# Reading the interface of a minibinder against a TIGR04076 family protein

The surface under study is a patch of helices and loops where nonpolar side chains mingle with polar and charged groups. It belongs to a TIGR04076 family protein from a Candidatus Aenigmatarchaeota archaeon, and a 78-residue minibinder covers it with two helices. All structures and binding effects here come from computation, and none has been tested by experiment.

The target, possibly one domain of a larger protein: MKGSVPFNIGSGGKKKFLITFDREGCIGAFSCSAVDEKLWEKVPEEGKVNLFGAVLNESGLYEIVLEEGQFSPDAETVCPVNVIKIKEITDEQAKEWEDKNRKQ

The starting binder: SEEEEEEEKERRKKKVKELLEVIKNNEKLVDEFAKKAGGDNGESEEIIKKLKIAIKILEKFIEKYVEEDPELAEIVKQ

Structure prediction before any mutation:
């Protein structure tokens, strides 16, 4: 049994992040794909990108939970219209997202 | 091995060409938003500023590739 520590020391998990993407606002700059081609797929015929593996949420945003190192933070920086947001979340929030969106 | 080295060189070439293509696309968008500037409460100017930042970031990525493999400089001159 782990002792009561006032902060999270020695947890074995990597940091978890929620990436959200407002595809309707995307203008097809493709800079996100250029810096992170495994995650951001170009769709030139629509002038937009896809966020690989994402699910569409109730607000009309695409979202995915990934671990630190599975994505490039530069994708958020290079988006000229700020439709990509990357936010650190807790392991509990990541599990809740996966239970809601990846179960079954 | 020589096969692995040649495959890696081709991957770097392809990546530099892709970066240049995206830079050209961002430059095209700068021109498009420049036509709209002045009529949208500064929205187009802000997008242009961020497009130029993105271009600089992509150019730095290319510089790193060229530092590692100077032969790639020929592709950048195109």
């Amino acid at each position: 049994m782990k002792g009561s520590v006032p902060f999270n020391i020695g947890s074995g998990g990597k940091k978890k992040f929620l990436i959200t993407f407002d595809r309707e606002g995307c203008i097809g700059a493709f800079s996100c794909s250029a810096v992170d081609e495994k995650l951001w797929e170009k769709v030139p015929e629509e002038g937009k990108v896809n966020l690989f593996g994402a699910v569409l949420n109730e607000s009309g945003l695409y979202e995915i939970v990934l671990e630190e190192g599975q994505f490039s933070p530069d994708a958020e920086t290079v988006c000229p219209v700020n439709v990509i947001k990357i936010k650190e979340i807790t392991d509990e929030q990541a599990k809740e997202w996966e239970d809601k969106n990846r179960k079954q | 091995s020589e096969e692995e080295e040649e495959e890696e060189k081709e991957r770097r070439k392809k990546k530099v060409k892709e970066l240049l293509e995206v830079i050209k696309n961002n430059e095209k968008l700068v021109d498009e938003f420049a036509k709209k500037a002045g009529g949208d409460n500064g929205e187009s100017e802000e997008i242009i500023k961020k497009l130029k930042i993105a271009i600089k970031i992509l150019e730095k990525f290319i510089e790193k590739y060229v530092e590692e493999d100077p032969e790639l400089a020929e592709i950048v001159k195109q």

The binder's first helix runs along the target's loop from Ile27 to Phe30, past Ser31 and Ala34, and forms salt bridges with Glu37 and Lys42. Its second helix meets the target's Val35, Val78 and the loop from Pro80 to Asn82. Each candidate carries mutations in the binder and is compared with the incumbent, the best design so far.

## Where the two helices meet the target

Is the predicted binding of L51F+L58N stronger or weaker than that of the starting design? Weaker. In the binder's second helix, Leu51 rests on the target's Pro80, whereas Phe51 lies against Ile27 and Ala29. Binder Leu58 only grazes the target's Ser31, Ala34 and Val35, and Asn58 hydrogen-bonds to Ser31.

The binder also shifts. Its Lys15 loses a hydrogen bond to the target's Ala34 backbone and cedes the salt bridge with Glu37 to binder Lys14. The new contacts apparently fail to pay for this rearrangement, though either mutation could be its cause.

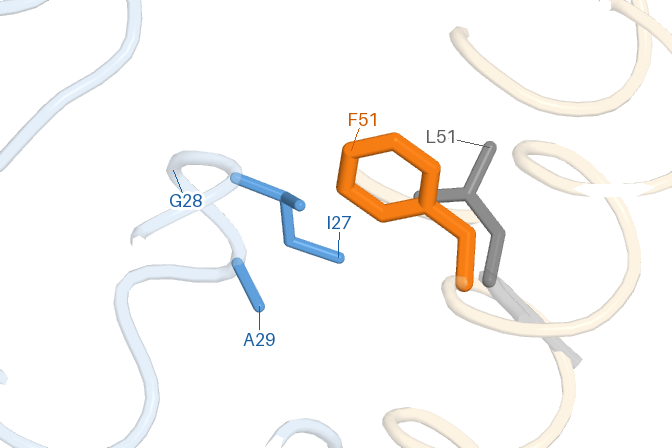
L51F near the target's Ile27, Gly28 and Ala29, with the old binder laid onto the new pose, the old side chain gray, the new one orange and target residues blue. Here and below, any dashes link polar atoms that lie close in one sampled model; the text goes by what most predictions agree on, which may be fewer bonds.

Is modeled binding better after V22R+F33L, or not? It is far worse. In the first helix, binder Val22 sits against the target's Phe30, Ser31 and Ala34, and binder Phe33 covers Ile27. The candidate has no reliable placement, so its contacts cannot be read. A long, charged arginine plausibly suits valine's largely nonpolar site poorly, but the loss of the ring at 33 may also matter.

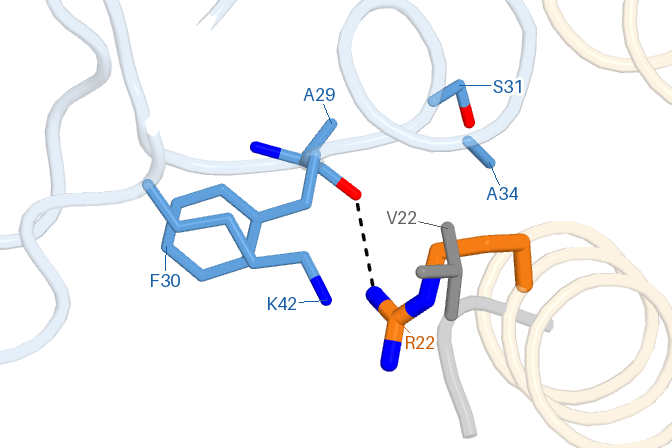
V22R with the target's Ala29, Phe30, Ser31, Ala34 and Lys42.

Is A54S a predicted improvement over the incumbent? No, it is a large step backward. Binder Ala54, in the second helix, packs against the target's Val78. Serine keeps that contact and adds a hydrogen bond to the target's Ser31, so the contacts alone do not explain the loss. Perhaps the spot is too tight for even a hydroxyl, or the bond cannot repay the cost of stripping water from it. Serine also favors a helix less than alanine does.

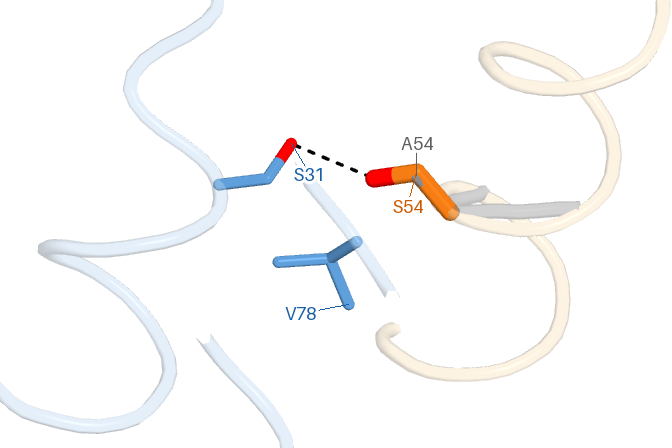
A54S with the target's Ser31 and Val78.

Can N26S+L58M be expected to benefit engagement of the target? No, it is strongly detrimental. The amide of binder Asn26 hydrogen-bonds to the target's Ala29 backbone and to Ser31. The shorter serine loses these bonds and hardly reaches Ser31, while binder Met58 packs on Ser31 more closely than leucine does. The lost bonds are a plausible cause, although the two mutations are not separated.

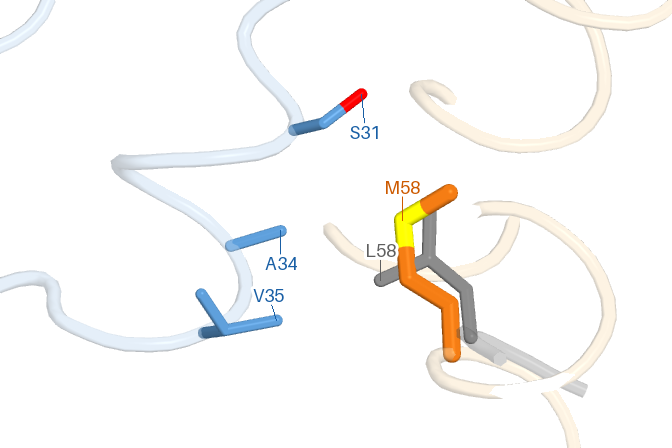
L58M with the target's Ser31, Ala34 and Val35.

Which word fits the predicted binding of V22I+A54L, stronger or weaker? Weaker, by a wide margin. Binder Ile22 keeps the target's Phe30 but gives up Ser31 and Ala34, and binder Leu54 moves from Val78 to Ser31. Nearby, binder Asn25 loses its hydrogen bond to the Ala29 backbone, and Asn26 loses its bond to Ser31. Both mutations add bulk, which may keep the helices from sitting close enough for these polar contacts.

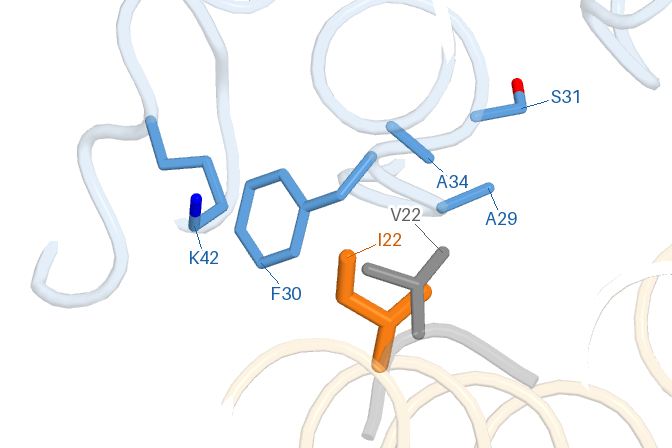
V22I with the target's Ala29, Phe30, Ser31, Ala34 and Lys42.

Does F33Y+A54L bind better in the model, or not? It binds far worse, and no dependable arrangement of the complex emerges. Tyrosine adds just a hydroxyl to the binder ring that covers the target's Ile27, while leucine puts a branched chain where alanine's methyl meets Val78. The leucine is the likelier culprit, given how other changes at 54 fare, but this pair cannot prove it.

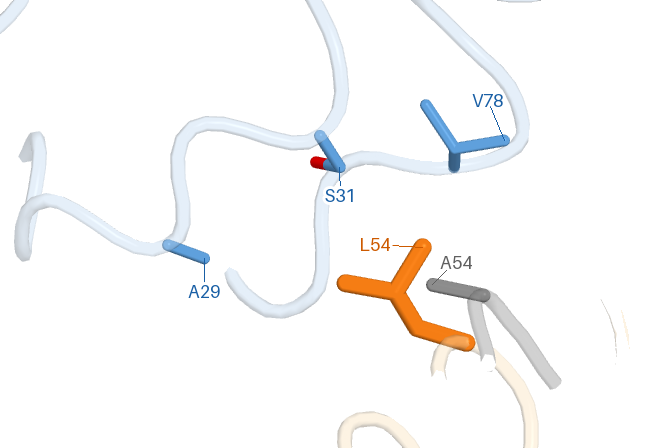
A54L with the target's Ala29, Ser31 and Val78.

Is K50I+A54P expected to improve on the incumbent? No, it falls far behind, and its position on the target is uncertain. Binder Lys50 lies along the target's Pro80 and Asn82 and hydrogen-bonds to the latter, which an isoleucine side chain cannot do. Proline at 54 lacks the backbone NH that a helix needs and may distort the stretch facing the target's Val78. Either change could do harm.

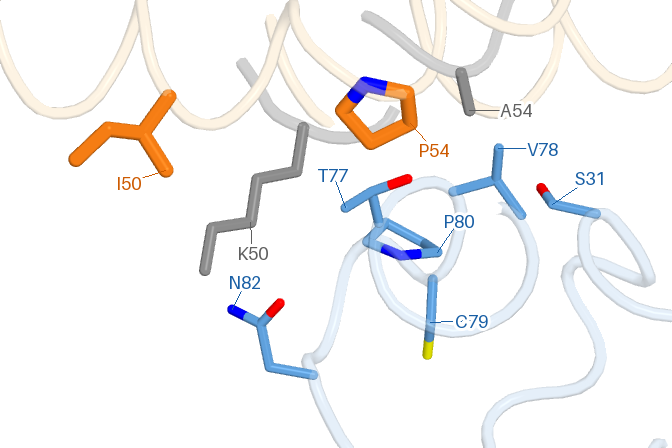
K50I+A54P with the target's Ser31, Thr77, Val78, Cys79, Pro80 and Asn82.

## Around the target's loops

Can N25I be regarded as beneficial for predicted binding? Yes, it is beneficial. Binder Asn25, in the first helix, hydrogen-bonds to the backbone of the target's Gly28 and Ala29. Isoleucine gives up those bonds and packs against Ala29 and Phe30.

Water can satisfy an exposed backbone about as well as asparagine can, so the old bonds may be worth less than covering this nonpolar surface with a side chain that fits. N25I is carried forward in the new incumbent.

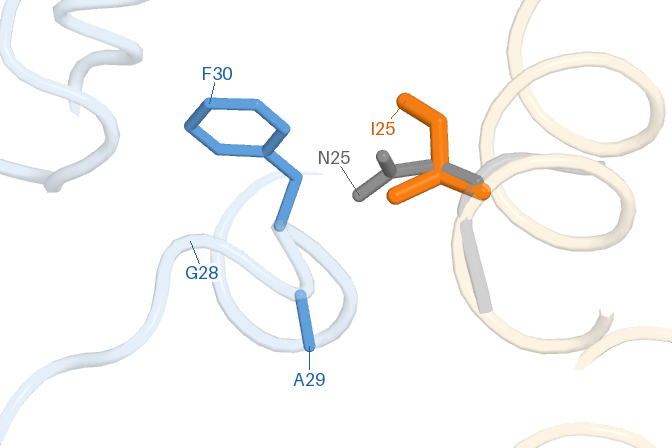
N25I with the target's Gly28, Ala29 and Phe30.

Does K50Q+L51F make predicted binding stronger or weaker? Much weaker. Binder Gln50 still touches the target's Pro80 but loses Asn82, hydrogen bond included. Binder Phe51 keeps Pro80 and extends to Ile27. Elsewhere, binder Leu19 gains the target's Ala34, but Ile25 comes off Phe30 and Ile47 comes off Val81. The larger ring may disturb the fit of both helices, though the shorter side chain at 50 could share the blame.

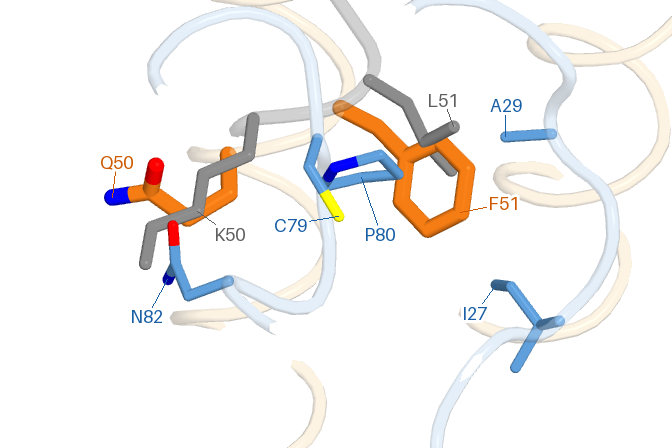
K50Q+L51F with the target's Ile27, Ala29, Cys79, Pro80 and Asn82.

Is computed binding better after L29F+A54V, or not? It is worse. Binder Leu29 touches the target's Ala29, and phenylalanine spreads further, over Ile27 and Gly28 as well. Binder Val54 stays on Val78. Along the second helix, Phe61 gains the target's Asp74 while Ile57 loses Thr77. The contacts offer no clear cause, but the result agrees with position 54 having little room beyond a methyl group.

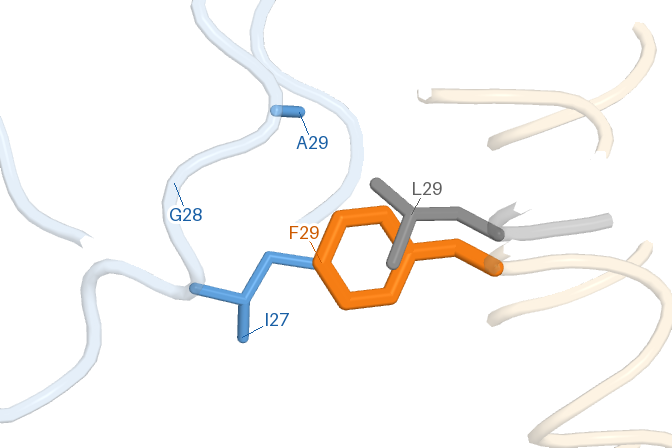
L29F with the target's Ile27, Gly28 and Ala29.

Is F33Y alone a predicted improvement over the incumbent? No, it is on par. The binder's tyrosine covers the target's Ile27 just as phenylalanine does, and its hydroxyl finds no partner on the target. This tolerance strengthens the suspicion that leucine is the trouble in F33Y+A54L. The incumbent keeps Phe33.

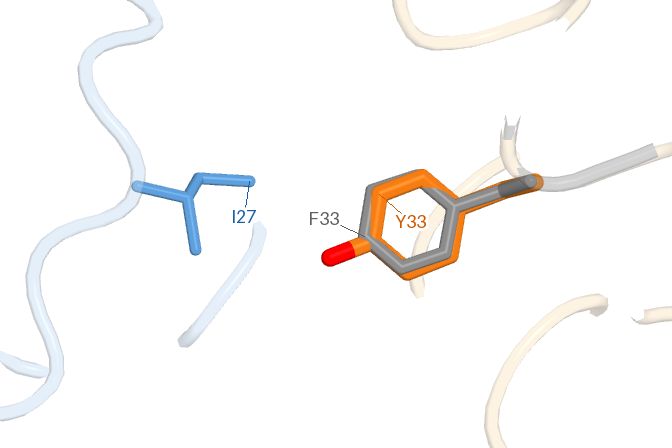
F33Y with the target's Ile27.

Should V22M+K50Q be expected to help the binder engage the target? No, it is very detrimental, and the model cannot place this candidate with any certainty. Methionine is nonpolar but longer than the binder valine lying on the target's Phe30, Ser31 and Ala34. Glutamine shortens the binder side chain that reaches Asn82. Each helix thus has an important-looking contact altered, and the effects cannot be told apart.

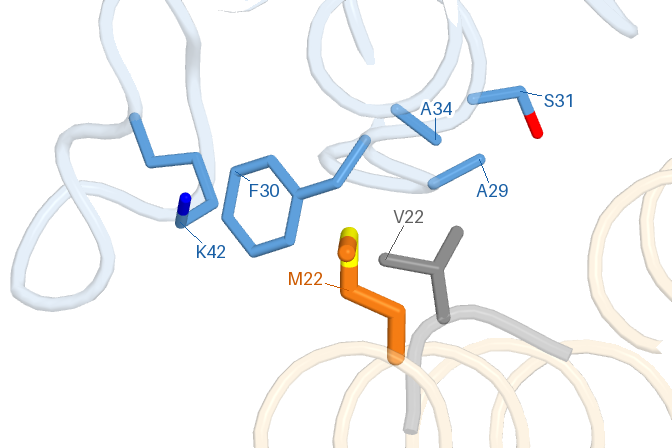
V22M with the target's Ala29, Phe30, Ser31, Ala34 and Lys42.

Stronger or weaker: what is the prediction for binding with I25F? Far weaker. Binder Ile25 packs on both Ala29 and Phe30 of the target, but phenylalanine retains only Ala29. A new contact between binder Leu19 and the target's Ala34 does not make up for it. Together with N25I, this suggests that the site rewards shape as well as nonpolar character, with a compact branched chain fitting where a flat ring does not.

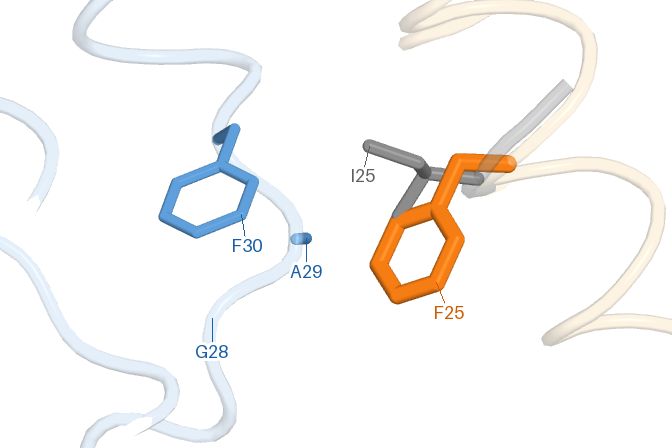
I25F with the target's Gly28, Ala29 and Phe30.

## Along the second helix and across to the first

Is predicted binding better after F33Y+F61Y, or not? Better, yes. Binder Tyr33 covers the target's Ile27 as before. In the second helix, binder Phe61 packs on the target's Val35; tyrosine keeps that contact, also packs on Asp74, and hydrogen-bonds to Ser72 and Asp74. Binder Leu19 picks up Ala34 too.

Since F33Y alone makes little difference, the gain most likely comes from F61Y, whose hydroxyl finds polar partners while its ring stays on nonpolar surface. Both mutations pass into the new incumbent.

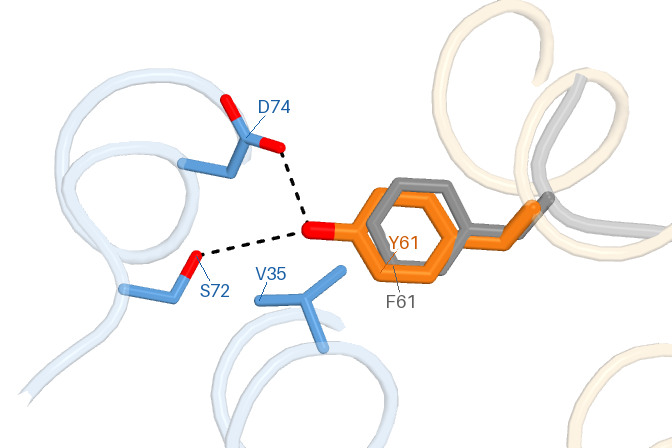
F61Y with the target's Val35, Ser72 and Asp74.

Does I57V improve on the incumbent in the model? No, the two are about level. Binder Ile57 spans the target's Thr77 and Val78, and valine, one carbon smaller, keeps only Val78. The contact with Thr77 therefore seems to contribute little. Ile57 stays.

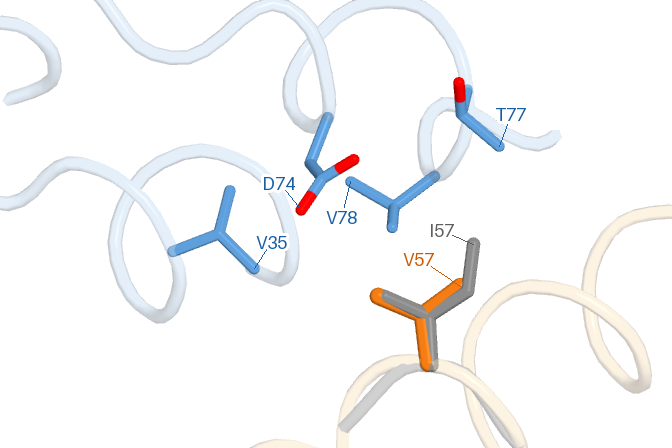
I57V with the target's Val35, Asp74, Thr77 and Val78.

Can K50R be counted as a benefit to predicted binding? No, it is essentially inconsequential. The binder's arginine packs on the target's Pro80 and Asn82 as lysine does, but without the hydrogen bond to Asn82. That bond appears dispensable when a long, positively charged side chain still lies along the loop. Lys50 is retained.

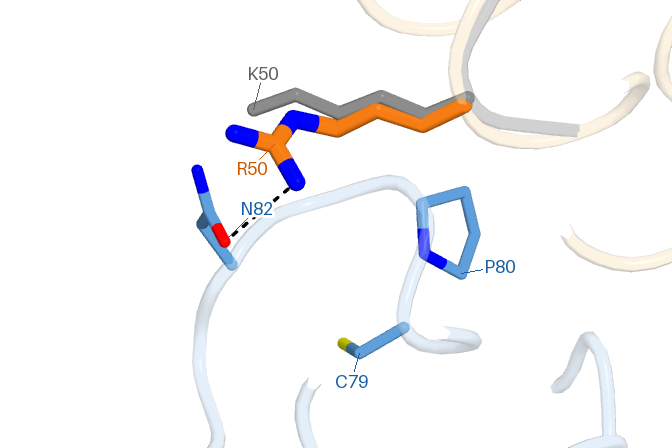
K50R with the target's Cys79, Pro80 and Asn82.

Is E43R predicted to bind more strongly or more weakly? Neither; it is about equal. Binder Glu43, in the second helix, has no consistent contact with the target, and arginine merely brushes Val81. Reversing the charge probably matters little because the position lies at the fringe of the interface. The incumbent is unchanged.

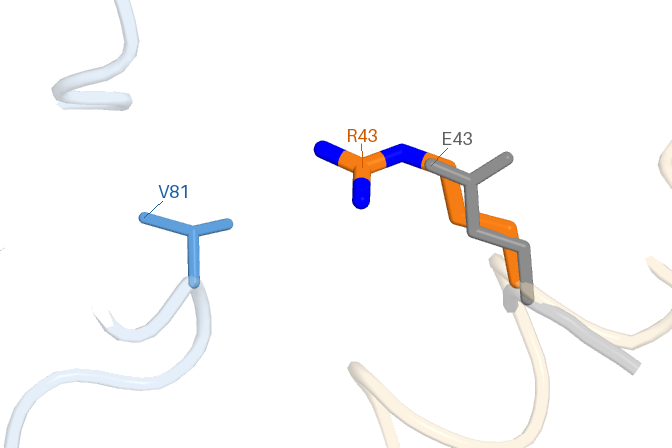
E43R with the target's Val81.

Is modeled binding better after V22W+L51W, or not? It is much worse. Binder Trp22 keeps the target's Phe30, Ser31 and Ala34 and adds a hydrogen bond to the Ala29 backbone. Binder Trp51 adds Ile27 to its contact with Pro80, and Leu58 settles on Ala34 and Val35.

However, binder Ile25 loses both Ala29 and Phe30, and binder Glu18 loses its salt bridge with the target's Lys42. The large rings seem to win contacts by displacing useful neighbors.

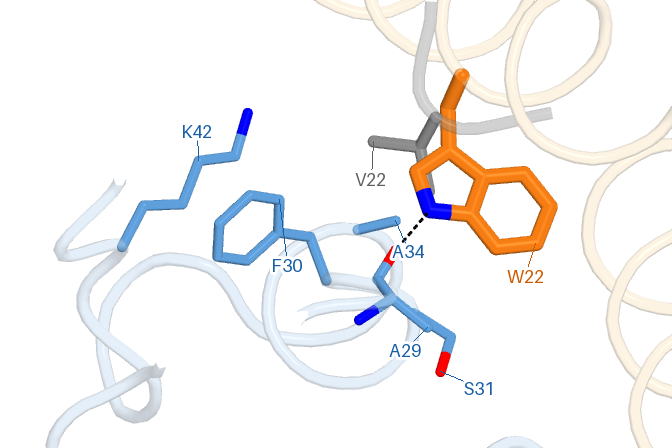
V22W with the target's Ala29, Phe30, Ser31, Ala34 and Lys42.

Is I53W+L58F a predicted improvement over the incumbent? No, it is a major step backward. Binder Ile53 and Leu58 both make only glancing contact. Trp53 now packs on the target's Thr77, and Phe58 on Ser31, Ala34 and Val35. Meanwhile, in the first helix, Lys15 loses its salt bridge with the target's Glu37, Leu19 leaves Ala34, and Val22 leaves Ser31. Filling space beside one helix may pry the other away, though neither mutation is tested alone.

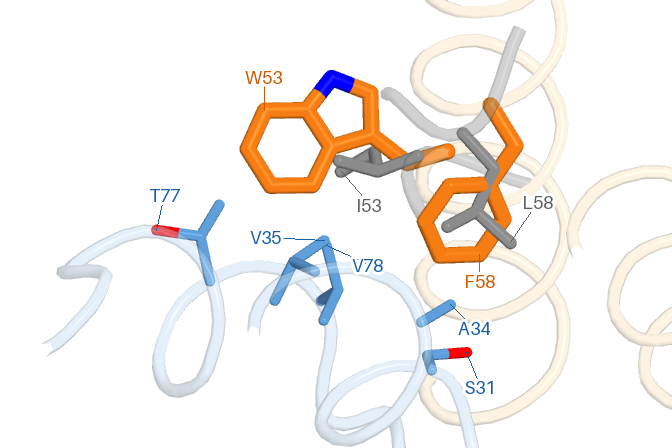
I53W+L58F with the target's Ser31, Ala34, Val35, Thr77 and Val78.

## The complex as a whole

The best design carries N25I+F33Y+F61Y. It is predicted to bind better than the starting design, and its interface is modeled with confidence.

Its sequence: SEEEEEEEKERRKKKVKELLEVIKINEKLVDEYAKKAGGDNGESEEIIKKLKIAIKILEKYIEKYVEEDPELAEIVKQ

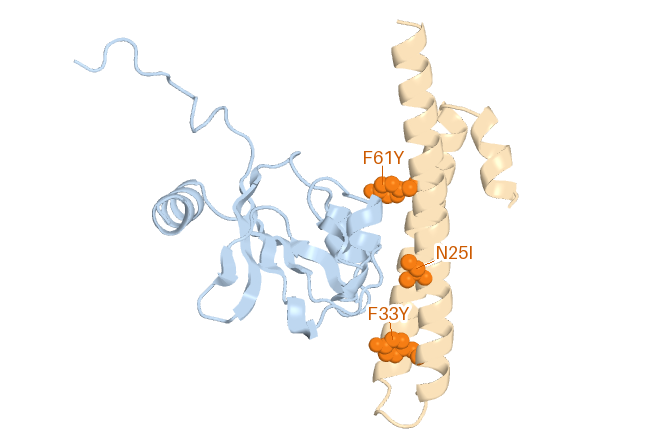
The whole final complex, with the target pale blue, the binder pale orange and the side chains that differ from the start as orange spheres.

## What this target wants from a binder

On the first helix, the predictions favor compact nonpolar side chains: Ile25 over the target's Ala29 and Phe30, and Val22 against Phe30, Ser31 and Ala34. The better designs also keep binder Asn26 for hydrogen bonds to Ala29 and Ser31, and binder Lys15 and Glu18 for salt bridges with Glu37 and Lys42. Either phenylalanine or tyrosine at 33 serves to cover the target's Ile27.

On the second helix, they favor Tyr61, with its ring on the target's Val35 and its hydroxyl toward Ser72 and Asp74. They also favor alanine at 54 against Val78, leucine at 51 on Pro80, and lysine or arginine at 50 along Pro80 and Asn82. Position 57 accepts isoleucine or valine, and position 43 tolerates either charge.

The predictions argue against phenylalanine at 25 and against anything larger than alanine at 54, even serine. Every candidate that alters Val22, Leu51 or Leu58 also fares worse, although each carries a second mutation. On this surface, a new contact seems worth having mainly when it leaves both helices seated.